# A nanobody against a Mesonia acyl-CoA thioesterase

The binder, a nanobody, covered a partly hydrophobic stretch of β-strands and the neighbouring loops on an acyl-CoA thioesterase from an unclassified Mesonia.

Target: MRRSKHVALTPLQSECKIRVRFKDCDPLQIVWHGNYLVYFEDGREAFNKKYGLDYSAIYEQEGFSLPIVQSFCEHQYSLKYGDTATVKVFLCENQAAKIHFKYEIYNQHEQLCCVGETIQVFVYKRNVDKQNELSLVIPEFYRSWQKKYQLC

Starting nanobody: QVQLQESGGGLVQAGGSLRLSCAASRSDFGFIFSNWYRQPPGMQRELVATILITGLIAYADSVKGRFTISRDRARNTVYLQMNSLKPEDTGVYYCNAEQLEGVYEGLQQYWGQGTQVTVSS

This is the structural model for those sequences.
């Protein structure tokens, strides 16, 4: 029995459905591997809409951007042209100044096609002539959001 | 696997300087976070400085302006230059690296053994 360290999840999750388009696929009508990251983005947008974590509003109102600093993706079953995929997004437990998401992508037959994770950080955008500033601590706006959902 | 080894600690007078080094055994792979923590006597371990693979850097307020984190990719080493040291900086300093190793592994942390820094008044 493998004793792997599973990612600890918060209760916050969302899902969305996408239709695999011709443009997403290679000549064999199989989704090109890079487009799974686009599907993760679609799922993350659904999560952010559900829980009120709008990146544009955060940037305009708080001055923070939330760049991804790592993405990981493991392919387990091919998506094909015409498939309907369900993208599930889970917020992982984290007490540091990071946002950690887990992703699962299923086809219309509930087969698991892709699993992934992303890590985002908080970068304060200074004025145009100054360098952006990485936050070592959880920004106040995000701490307030965490408290709203009983995550801290 | 990944092994981290700190060096450069020691005894120094207040106002002095030390440079800590953290060498990693995995030379062909950059970690997304390279961190320095410290544990003062009788206290919990605290994050002091971080450098991302992208080059973004952050410091704890207590060390900002006095400490500088840097990385030498050719030597696979992360440094912490500590200037204007105070007795309050005394503690065991640990280097730490973080990386996603796989979907079943999650965000993995690797720790060094620690190096003692003692600042006398």
């Amino acid at each position: 029995m493998r004793r792997s360290k599973h990612v600890a999840l918060t209760p916050l999750q969302s899902e969305c459905k996408i239709r695999v388009r011709f443009k997403d696929c290679d000549p064999l009508q199989i989704v090109w591997h890079g487009n799974y990251l686009v599907y993760f983005e679609d799922g993350r947008e659904a999560f952010n809409k559900k829980y009120g974590l709008d990146y544009s509003a955060i940037y305009e109102q708080e001055g923070f951007s939330l760049p991804i600093v790592q993405s990981f993706c493991e392919h387990q079953y091919s998506l094909k042209y015409g498939d309907t995929a369900t993208v599930k997004v889970f917020l992982c437990e984290n007490q540091a100044a990071k946002i950690h998401f887990k992703y699962e992508i299923y086809n219309q037959h509930e087969q698991l096609c892709c699993v992934g994770e992303t890590i985002q950080v908080f970068v304060y955008k200074r004025n145009v002539d100054k360098q952006n500033e990485l936050s070592l601590v959880i920004p106040e706006f995000y701490r307030s959001w965490q408290k709203k959902y009983q995550l801290c | 696997q990944v092994q981290l080894q700190e060096s450069g600690g020691g005894l120094v007078q207040a106002g002095g300087s030390l440079r800590l080094s953290c060498a990693a055994s995995r030379s062909d792979f950059g970690f997304i976070f390279s961190n320095w923590y410290r544990q003062p006597p009788g206290m919990q371990r605290e994050l002091v400085a971080t450098i991302l693979i992208t080059g973004l850097i952050a410091y704890a307020d207590s060390v900002k302006g006095r400490f500088t984190i840097s990385r030498d990719r050719a030597r696979n080493t992360v440094y912490l230059q500590m200037n204007s040291l105070k007795p309050e900086d005394t503690g065991v300093y640990y280097c730490n690296a973080e990386q996603l190793e796989g979907v079943y592994e999650g965000l993995q942390q690797y720790w060094g053994q620690g190096t003692q820094v003692t600042v006398s008044s």

Numbering is sequential along each chain, with no antibody scheme applied. At the start, CDR1 and CDR3 lay across target strand residues including Val69, Gln70, Phe72 and Ile119, while CDR2 met the target's Leu134 and Leu136. All structures and binding effects here are estimates from a structure prediction model, not measurements. Each mutant was built on and compared with the template, the best design up to that point.

## CDR3 and the target's strands

In p.Gln99Lys/p.Gly106Ser, the binder's Gln99 had grazed target Gln70, and Gly106 had brushed target Lys5, Val7 and Glu117. Predicted binding was far weaker. No reliable pose emerged; position 106 may have lacked room for a side chain, but the added charge at 99 could also have been responsible.

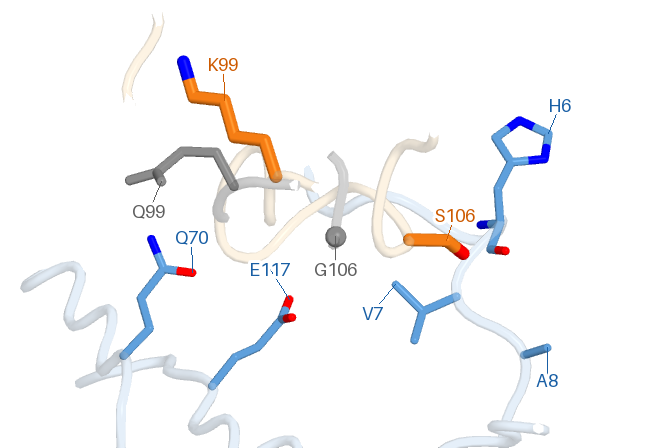
The p.Gln99Lys/p.Gly106Ser changes near target Val7, Gln70 and Glu117, with old side chains gray, new ones orange and target residues blue. The close-ups each come from a single predicted structure, whose polar contacts are dashed; a bond that most other predictions lack is treated as absent in the text.

The p.Leu100Ile/p.Tyr104Pro mutant replaced a leucine that rested on target Gln70, Phe72, Glu117 and Ile119, and a tyrosine that lay against Arg2 and hydrogen-bonded to Gln76. It was about level by the score, so the template stayed. Ile100 kept the packing but lost leucine's backbone hydrogen bond to Gln70, while Pro104 only skimmed target His6 and Val7. Aliphatic bulk at 100 seemed to matter more than that bond.

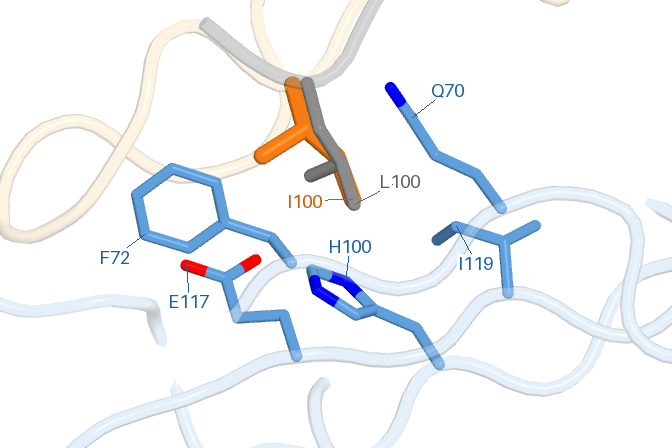
The p.Leu100Ile change among target Gln70, Phe72, Glu117 and Ile119.

With p.Gly102Trp/p.Tyr104Gly, the same tyrosine was removed, along with a glycine that lightly touched target Phe72 and Glu117. The modelled interaction got weaker. Trp102 leaned on target Arg2, and Gly104 made backbone hydrogen bonds to Val7 and Glu117. These gains leave the decline unexplained, although a second glycine next to Gly106 may have loosened that stretch.

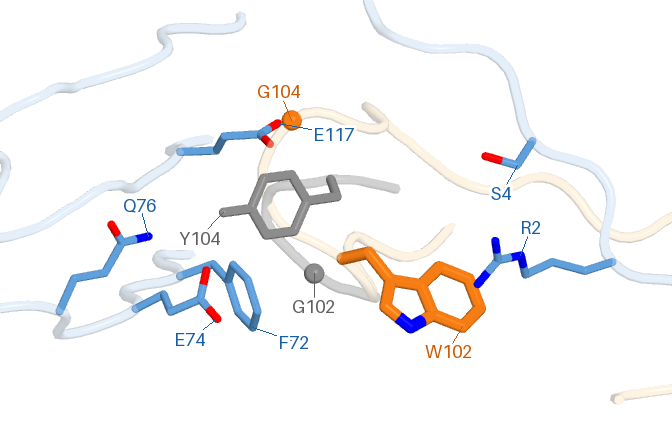
The p.Gly102Trp/p.Tyr104Gly changes near target Arg2, Phe72, Gln76 and Glu117.

In p.Ile57Val/p.Leu100Pro, the strand-covering leucine changed together with CDR2's Ile57, which barely reached target Leu134. This was predicted to impair binding. Val57 remained marginal, but Pro100 held only Gln70, giving up Phe72, Glu117, Ile119 and the backbone bond. Since isoleucine had preserved the packing, its loss was the likelier cause.

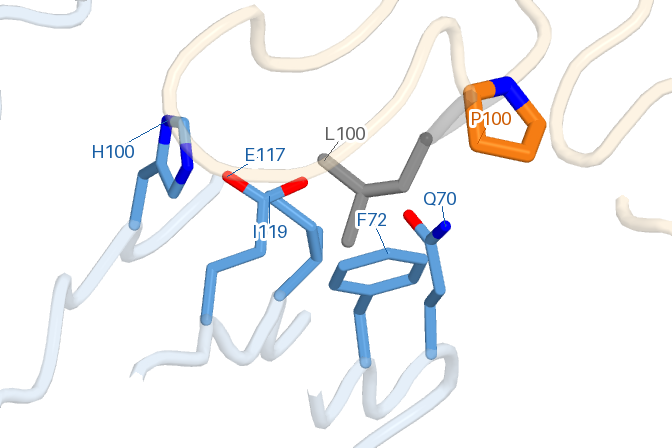
The p.Leu100Pro change beside target Gln70, Phe72, Glu117 and Ile119.

The p.Tyr104His/p.Glu105Asp mutant altered the tyrosine at target Arg2 and Gln76 and a glutamate that brushed Arg2 and Lys5. Predicted binding was essentially unchanged, and the template was retained. His104 just reached target Glu74, and Asp105 had no lasting contact, suggesting that neither original side chain contributed much in this pose.

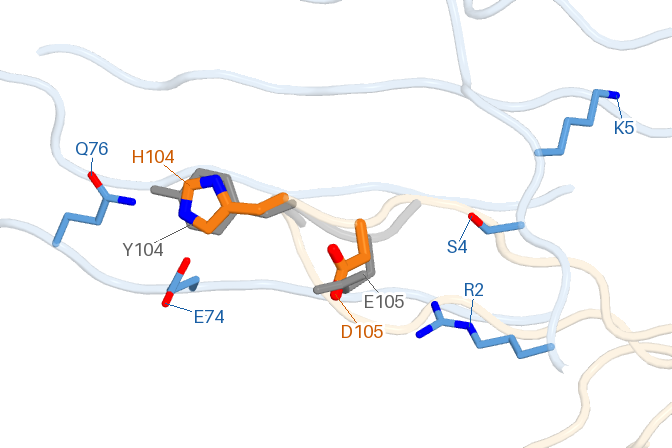
The p.Tyr104His/p.Glu105Asp changes near target Arg2, Lys5, Glu74 and Gln76.

## CDR2 and the loop around target Leu134

In p.Leu52Glu/p.Glu105Gln, that glutamate changed along with Leu52, which sat against target Val121 and Leu134. The mutant was far inferior by the score and had no dependable pose. Placing a carboxylate against hydrophobic side chains was the probable cost, though the change at 105 was not tested alone.

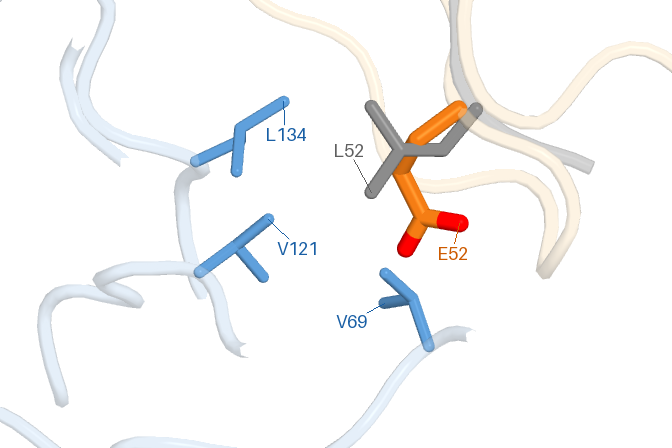
The p.Leu52Glu change by target Val69, Val121 and Leu134.

The p.Ile32Val/p.Ile57Trp mutant exchanged a CDR1 isoleucine resting on target Gln70 and the CDR2 isoleucine at the fringe of Leu134. The modelled interaction got much stronger, and this became the template. Val32 still met Gln70. Trp57 lay against target Asn132 and Glu133 and paired its backbone with those of Asn132 and Leu134, while binder Leu52 and Leu56 gained packing. The broad indole plausibly settled CDR2 against this loop, although the two changes were never separated.

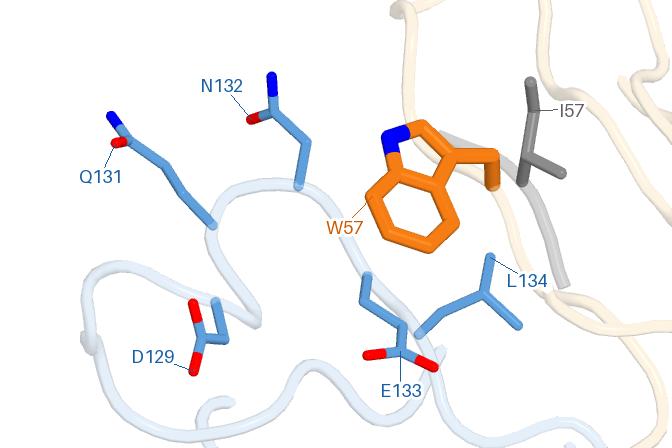
The p.Ile57Trp change alongside target Gln131, Asn132, Glu133 and Leu134.

Before p.Ala58Gly/p.Tyr59Phe, the binder's Ala58 packed against target Leu134 and Leu136, and Tyr59 grazed Leu136. The pair was predicted to improve binding and was carried forward. Gly58 touched the loop only lightly, but Phe59 made a backbone hydrogen bond to target Asn132. Trp57 added packing on Gln131 and a backbone pairing with Glu133, and Leu56 moved onto Glu133. Dropping a methyl and a hydroxyl may have let the backbones fit more closely.

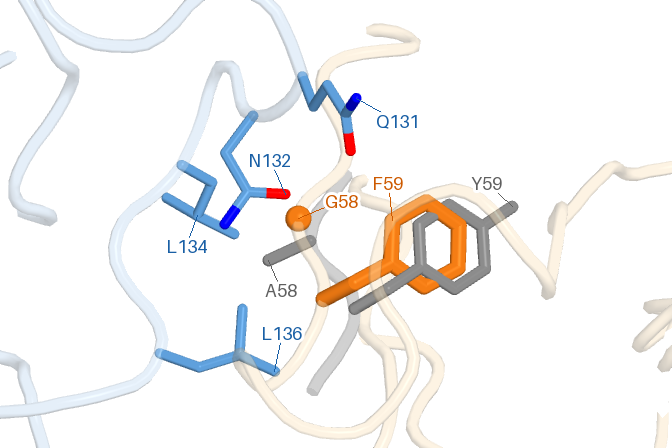
The p.Ala58Gly/p.Tyr59Phe changes near target Gln131, Asn132, Leu134 and Leu136.

## The tip of CDR3

In p.Gly102Ser/p.Val103Arg, the glycine had skimmed target Phe72 and Glu117, and the valine had packed against Phe72, Glu74 and Val115. Predicted binding was stronger, making this mutant the template. Ser102 rested on Phe72 and made a backbone hydrogen bond to target Arg3, while Arg103 paired with the backbone of Ser4. Binder Glu101, Tyr104 and Glu105 also engaged Arg3. The gain probably came from aligning CDR3 with the target's N-terminal segment, as the arginine formed no salt bridge.

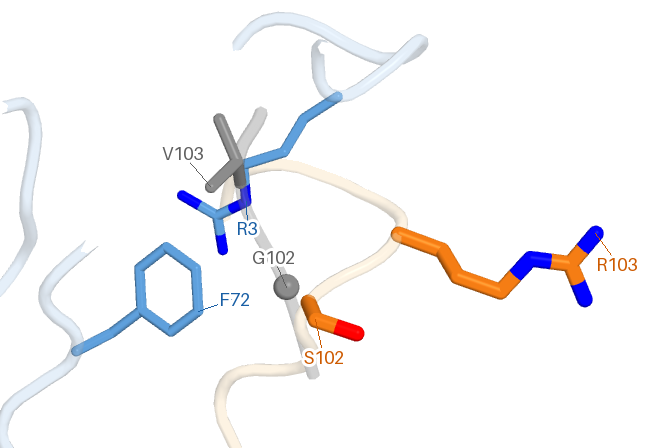
The p.Gly102Ser/p.Val103Arg changes near target Arg3 and Phe72, with the old binder laid onto the new pose.

## The hydrophobic patch and its flanking loops

The p.Phe33Glu/p.Thr50Leu mutant replaced a CDR1 ring lying on target Val69, Lys98, Ile119 and Val121, and a CDR2 threonine against Leu134. It was inferior by the score. The pose shifted: Glu33 hydrogen-bonded to Gln70 and formed a salt bridge with Lys98, Leu50 reached Leu136 as well, and Trp57 lost its backbone pairing with Glu133. The new polar bonds apparently could not make up for an uncovered hydrophobic patch and a disturbed CDR2.

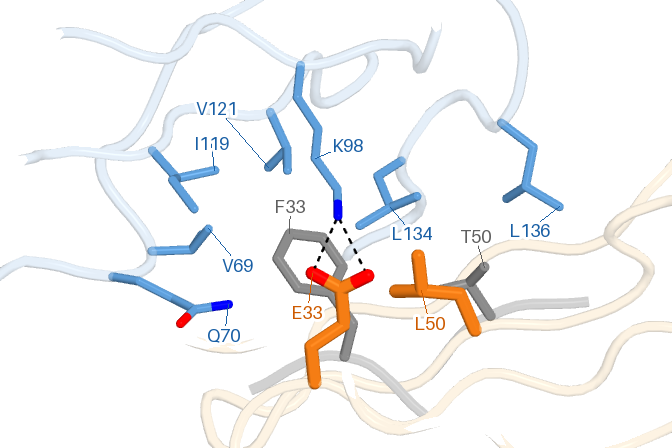
The p.Phe33Glu/p.Thr50Leu changes near target Val69, Lys98, Ile119, Val121, Leu134 and Leu136.

With p.Thr50Ile/p.Glu101Leu, the threonine on Leu134 changed alongside a glutamate that had a backbone hydrogen bond to target Arg3. The modelled interaction got much weaker. Leu101 found no stable partner. Ile50, like leucine, extended to Leu136, and again the Trp57 pairing with Glu133 disappeared. Extra bulk at 50 may have pushed CDR2 out of register, though neither substitution there was tested alone.

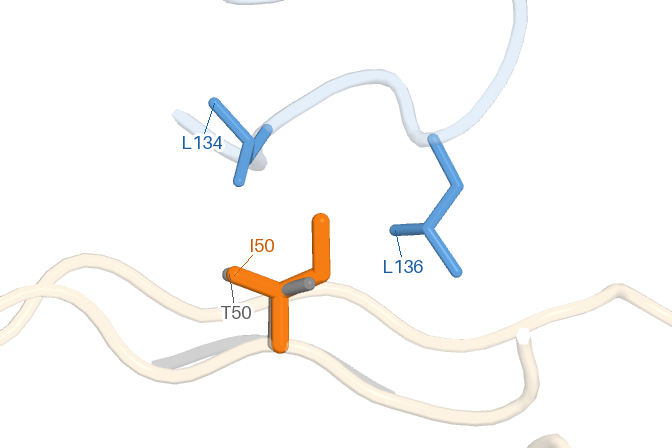
The p.Thr50Ile change next to target Leu134 and Leu136.

In p.Phe59Val/p.Gly106Leu, both original residues made backbone hydrogen bonds, Phe59 to target Asn132 and Gly106 to Glu117. The changes were predicted to impair binding severely. Both bonds vanished as the binder moved, leaving Val59 grazing Leu136 and Leu106 against His6. Trp57 lost contacts with Glu133, and binder Arg45 approached the like-charged target Arg3. Together with the earlier serine mutant, this suggested little room at 106.

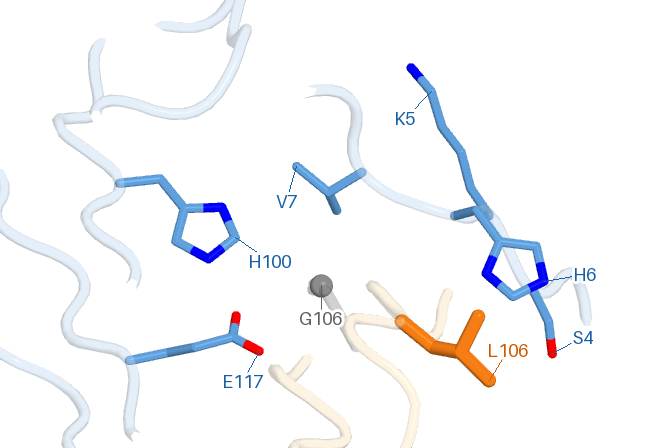
The p.Gly106Leu change near target Lys5, His6, Val7 and Glu117.

The p.Phe33Met/p.Gly58Leu mutant altered the ring on the hydrophobic patch and the glycine that lightly touched target Asn132, Leu134 and Leu136. Predicted binding was far weaker. With no reliable pose, there were no contacts to interpret. Leucine may have crowded the target loop, and flexible methionine may have covered the patch less well than a flat ring.

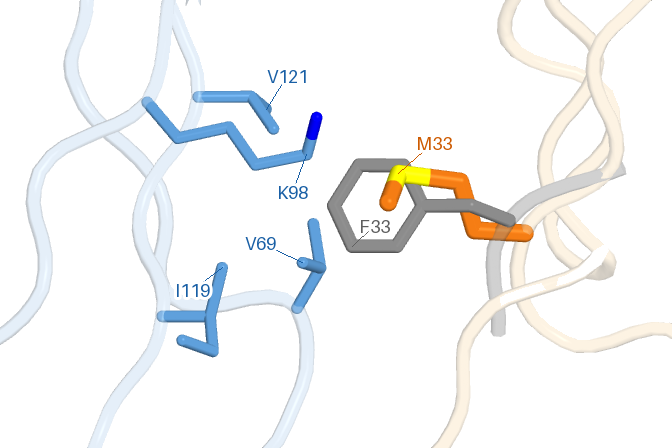
The p.Phe33Met change near target Val69, Lys98, Ile119 and Val121, with the mutant laid onto the template's pose.

In p.Phe59Tyr/p.Glu105Ser, the phenylalanine bonded to target Asn132 changed along with Glu105. By now that glutamate lay along target Arg3, Lys5, His6 and Val7, hydrogen-bonded to the last three and formed a salt bridge with Lys102. The mutant was inferior by the score. Ser105 only bonded to the Lys5 backbone, Tyr59 lost the Asn132 bond, and Trp57 lost its pairing with Glu133. Serine was presumably too short, and lacked the charge, to serve this basic region, but CDR2 may have shared the cost.

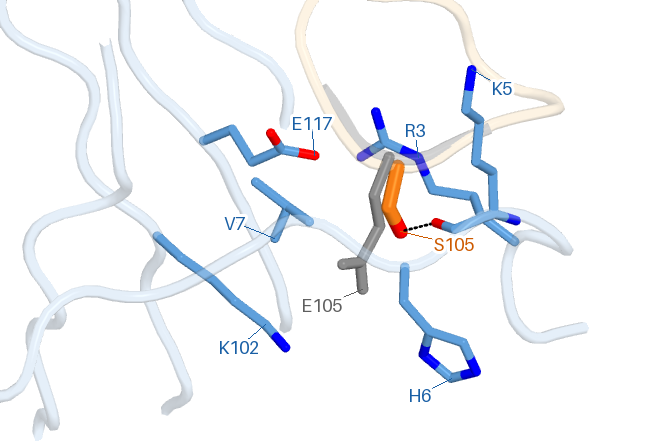
The p.Glu105Ser change among target Arg3, Lys5, His6, Val7 and Lys102.

The p.Val32Glu/p.Phe59Tyr mutant combined the same change at the Asn132 contact with replacement of a valine resting on target Val69 and Gln70. The modelled interaction got much weaker. Glu32 barely met Gln70, and binder Phe33 came off Ile119, suggesting that charge disrupted the hydrophobic patch. As before, Tyr59 came with loss of the Asn132 bond and the Trp57 pairing with Glu133, despite a salt bridge from binder Lys64 to Glu133.

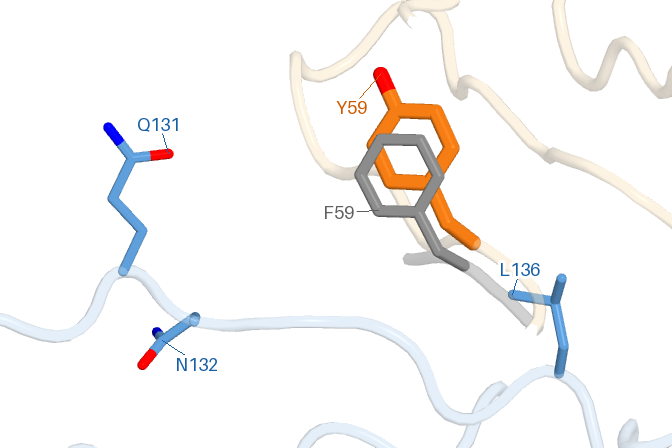
The p.Phe59Tyr change near target Gln131, Asn132 and Leu136.

## The whole interface

The best design carried p.Ile32Val/p.Ile57Trp/p.Ala58Gly/p.Tyr59Phe/p.Gly102Ser/p.Val103Arg. It was far superior to the starting nanobody by the score, and its interface was predicted with confidence.

Final nanobody: QVQLQESGGGLVQAGGSLRLSCAASRSDFGFVFSNWYRQPPGMQRELVATILITGLWGFADSVKGRFTISRDRARNTVYLQMNSLKPEDTGVYYCNAEQLESRYEGLQQYWGQGTQVTVSS

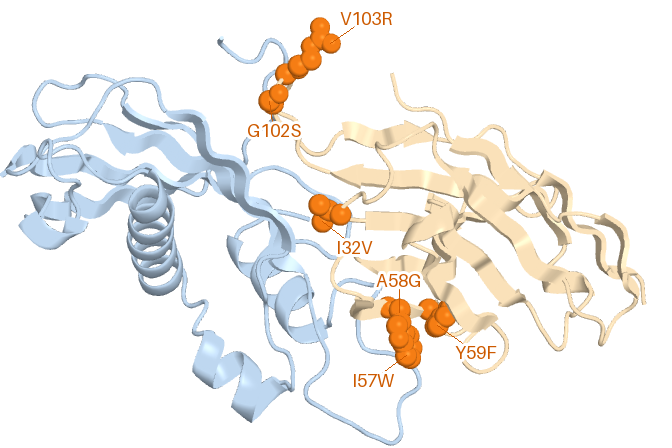
The final complex, with the target pale blue, the binder pale orange and side chains that differ from the start as orange spheres.

## What this target wants from a binder

Changes came in pairs, so preferences at single positions are inferences. Over the target's strands, the predictions favored a hydrophobic cover: valine at binder position 32, phenylalanine at 33, and leucine or isoleucine at 100. Binder Glu98 complemented target Lys98 beside this patch.

On either side, they favored backbone pairing with the target's loops. Along target Gln131 to Leu134, that went with a large aromatic at 57, glycine at 58 and phenylalanine at 59, supported by a small Thr50 and hydrophobic Leu52. Along target Arg3 to Val7, it went with Ser102, Arg103, an acidic Glu105 reaching target Lys102, and glycine at 106. Position 104 tolerated proline and histidine in the starting pose.

The predictions argued against negative charge at 32, 33 or 52, proline at 100, and added bulk at 50, 58 or 106. New salt bridges or extra packing did not compensate when the pairing between binder Trp57 and target Glu133 was lost.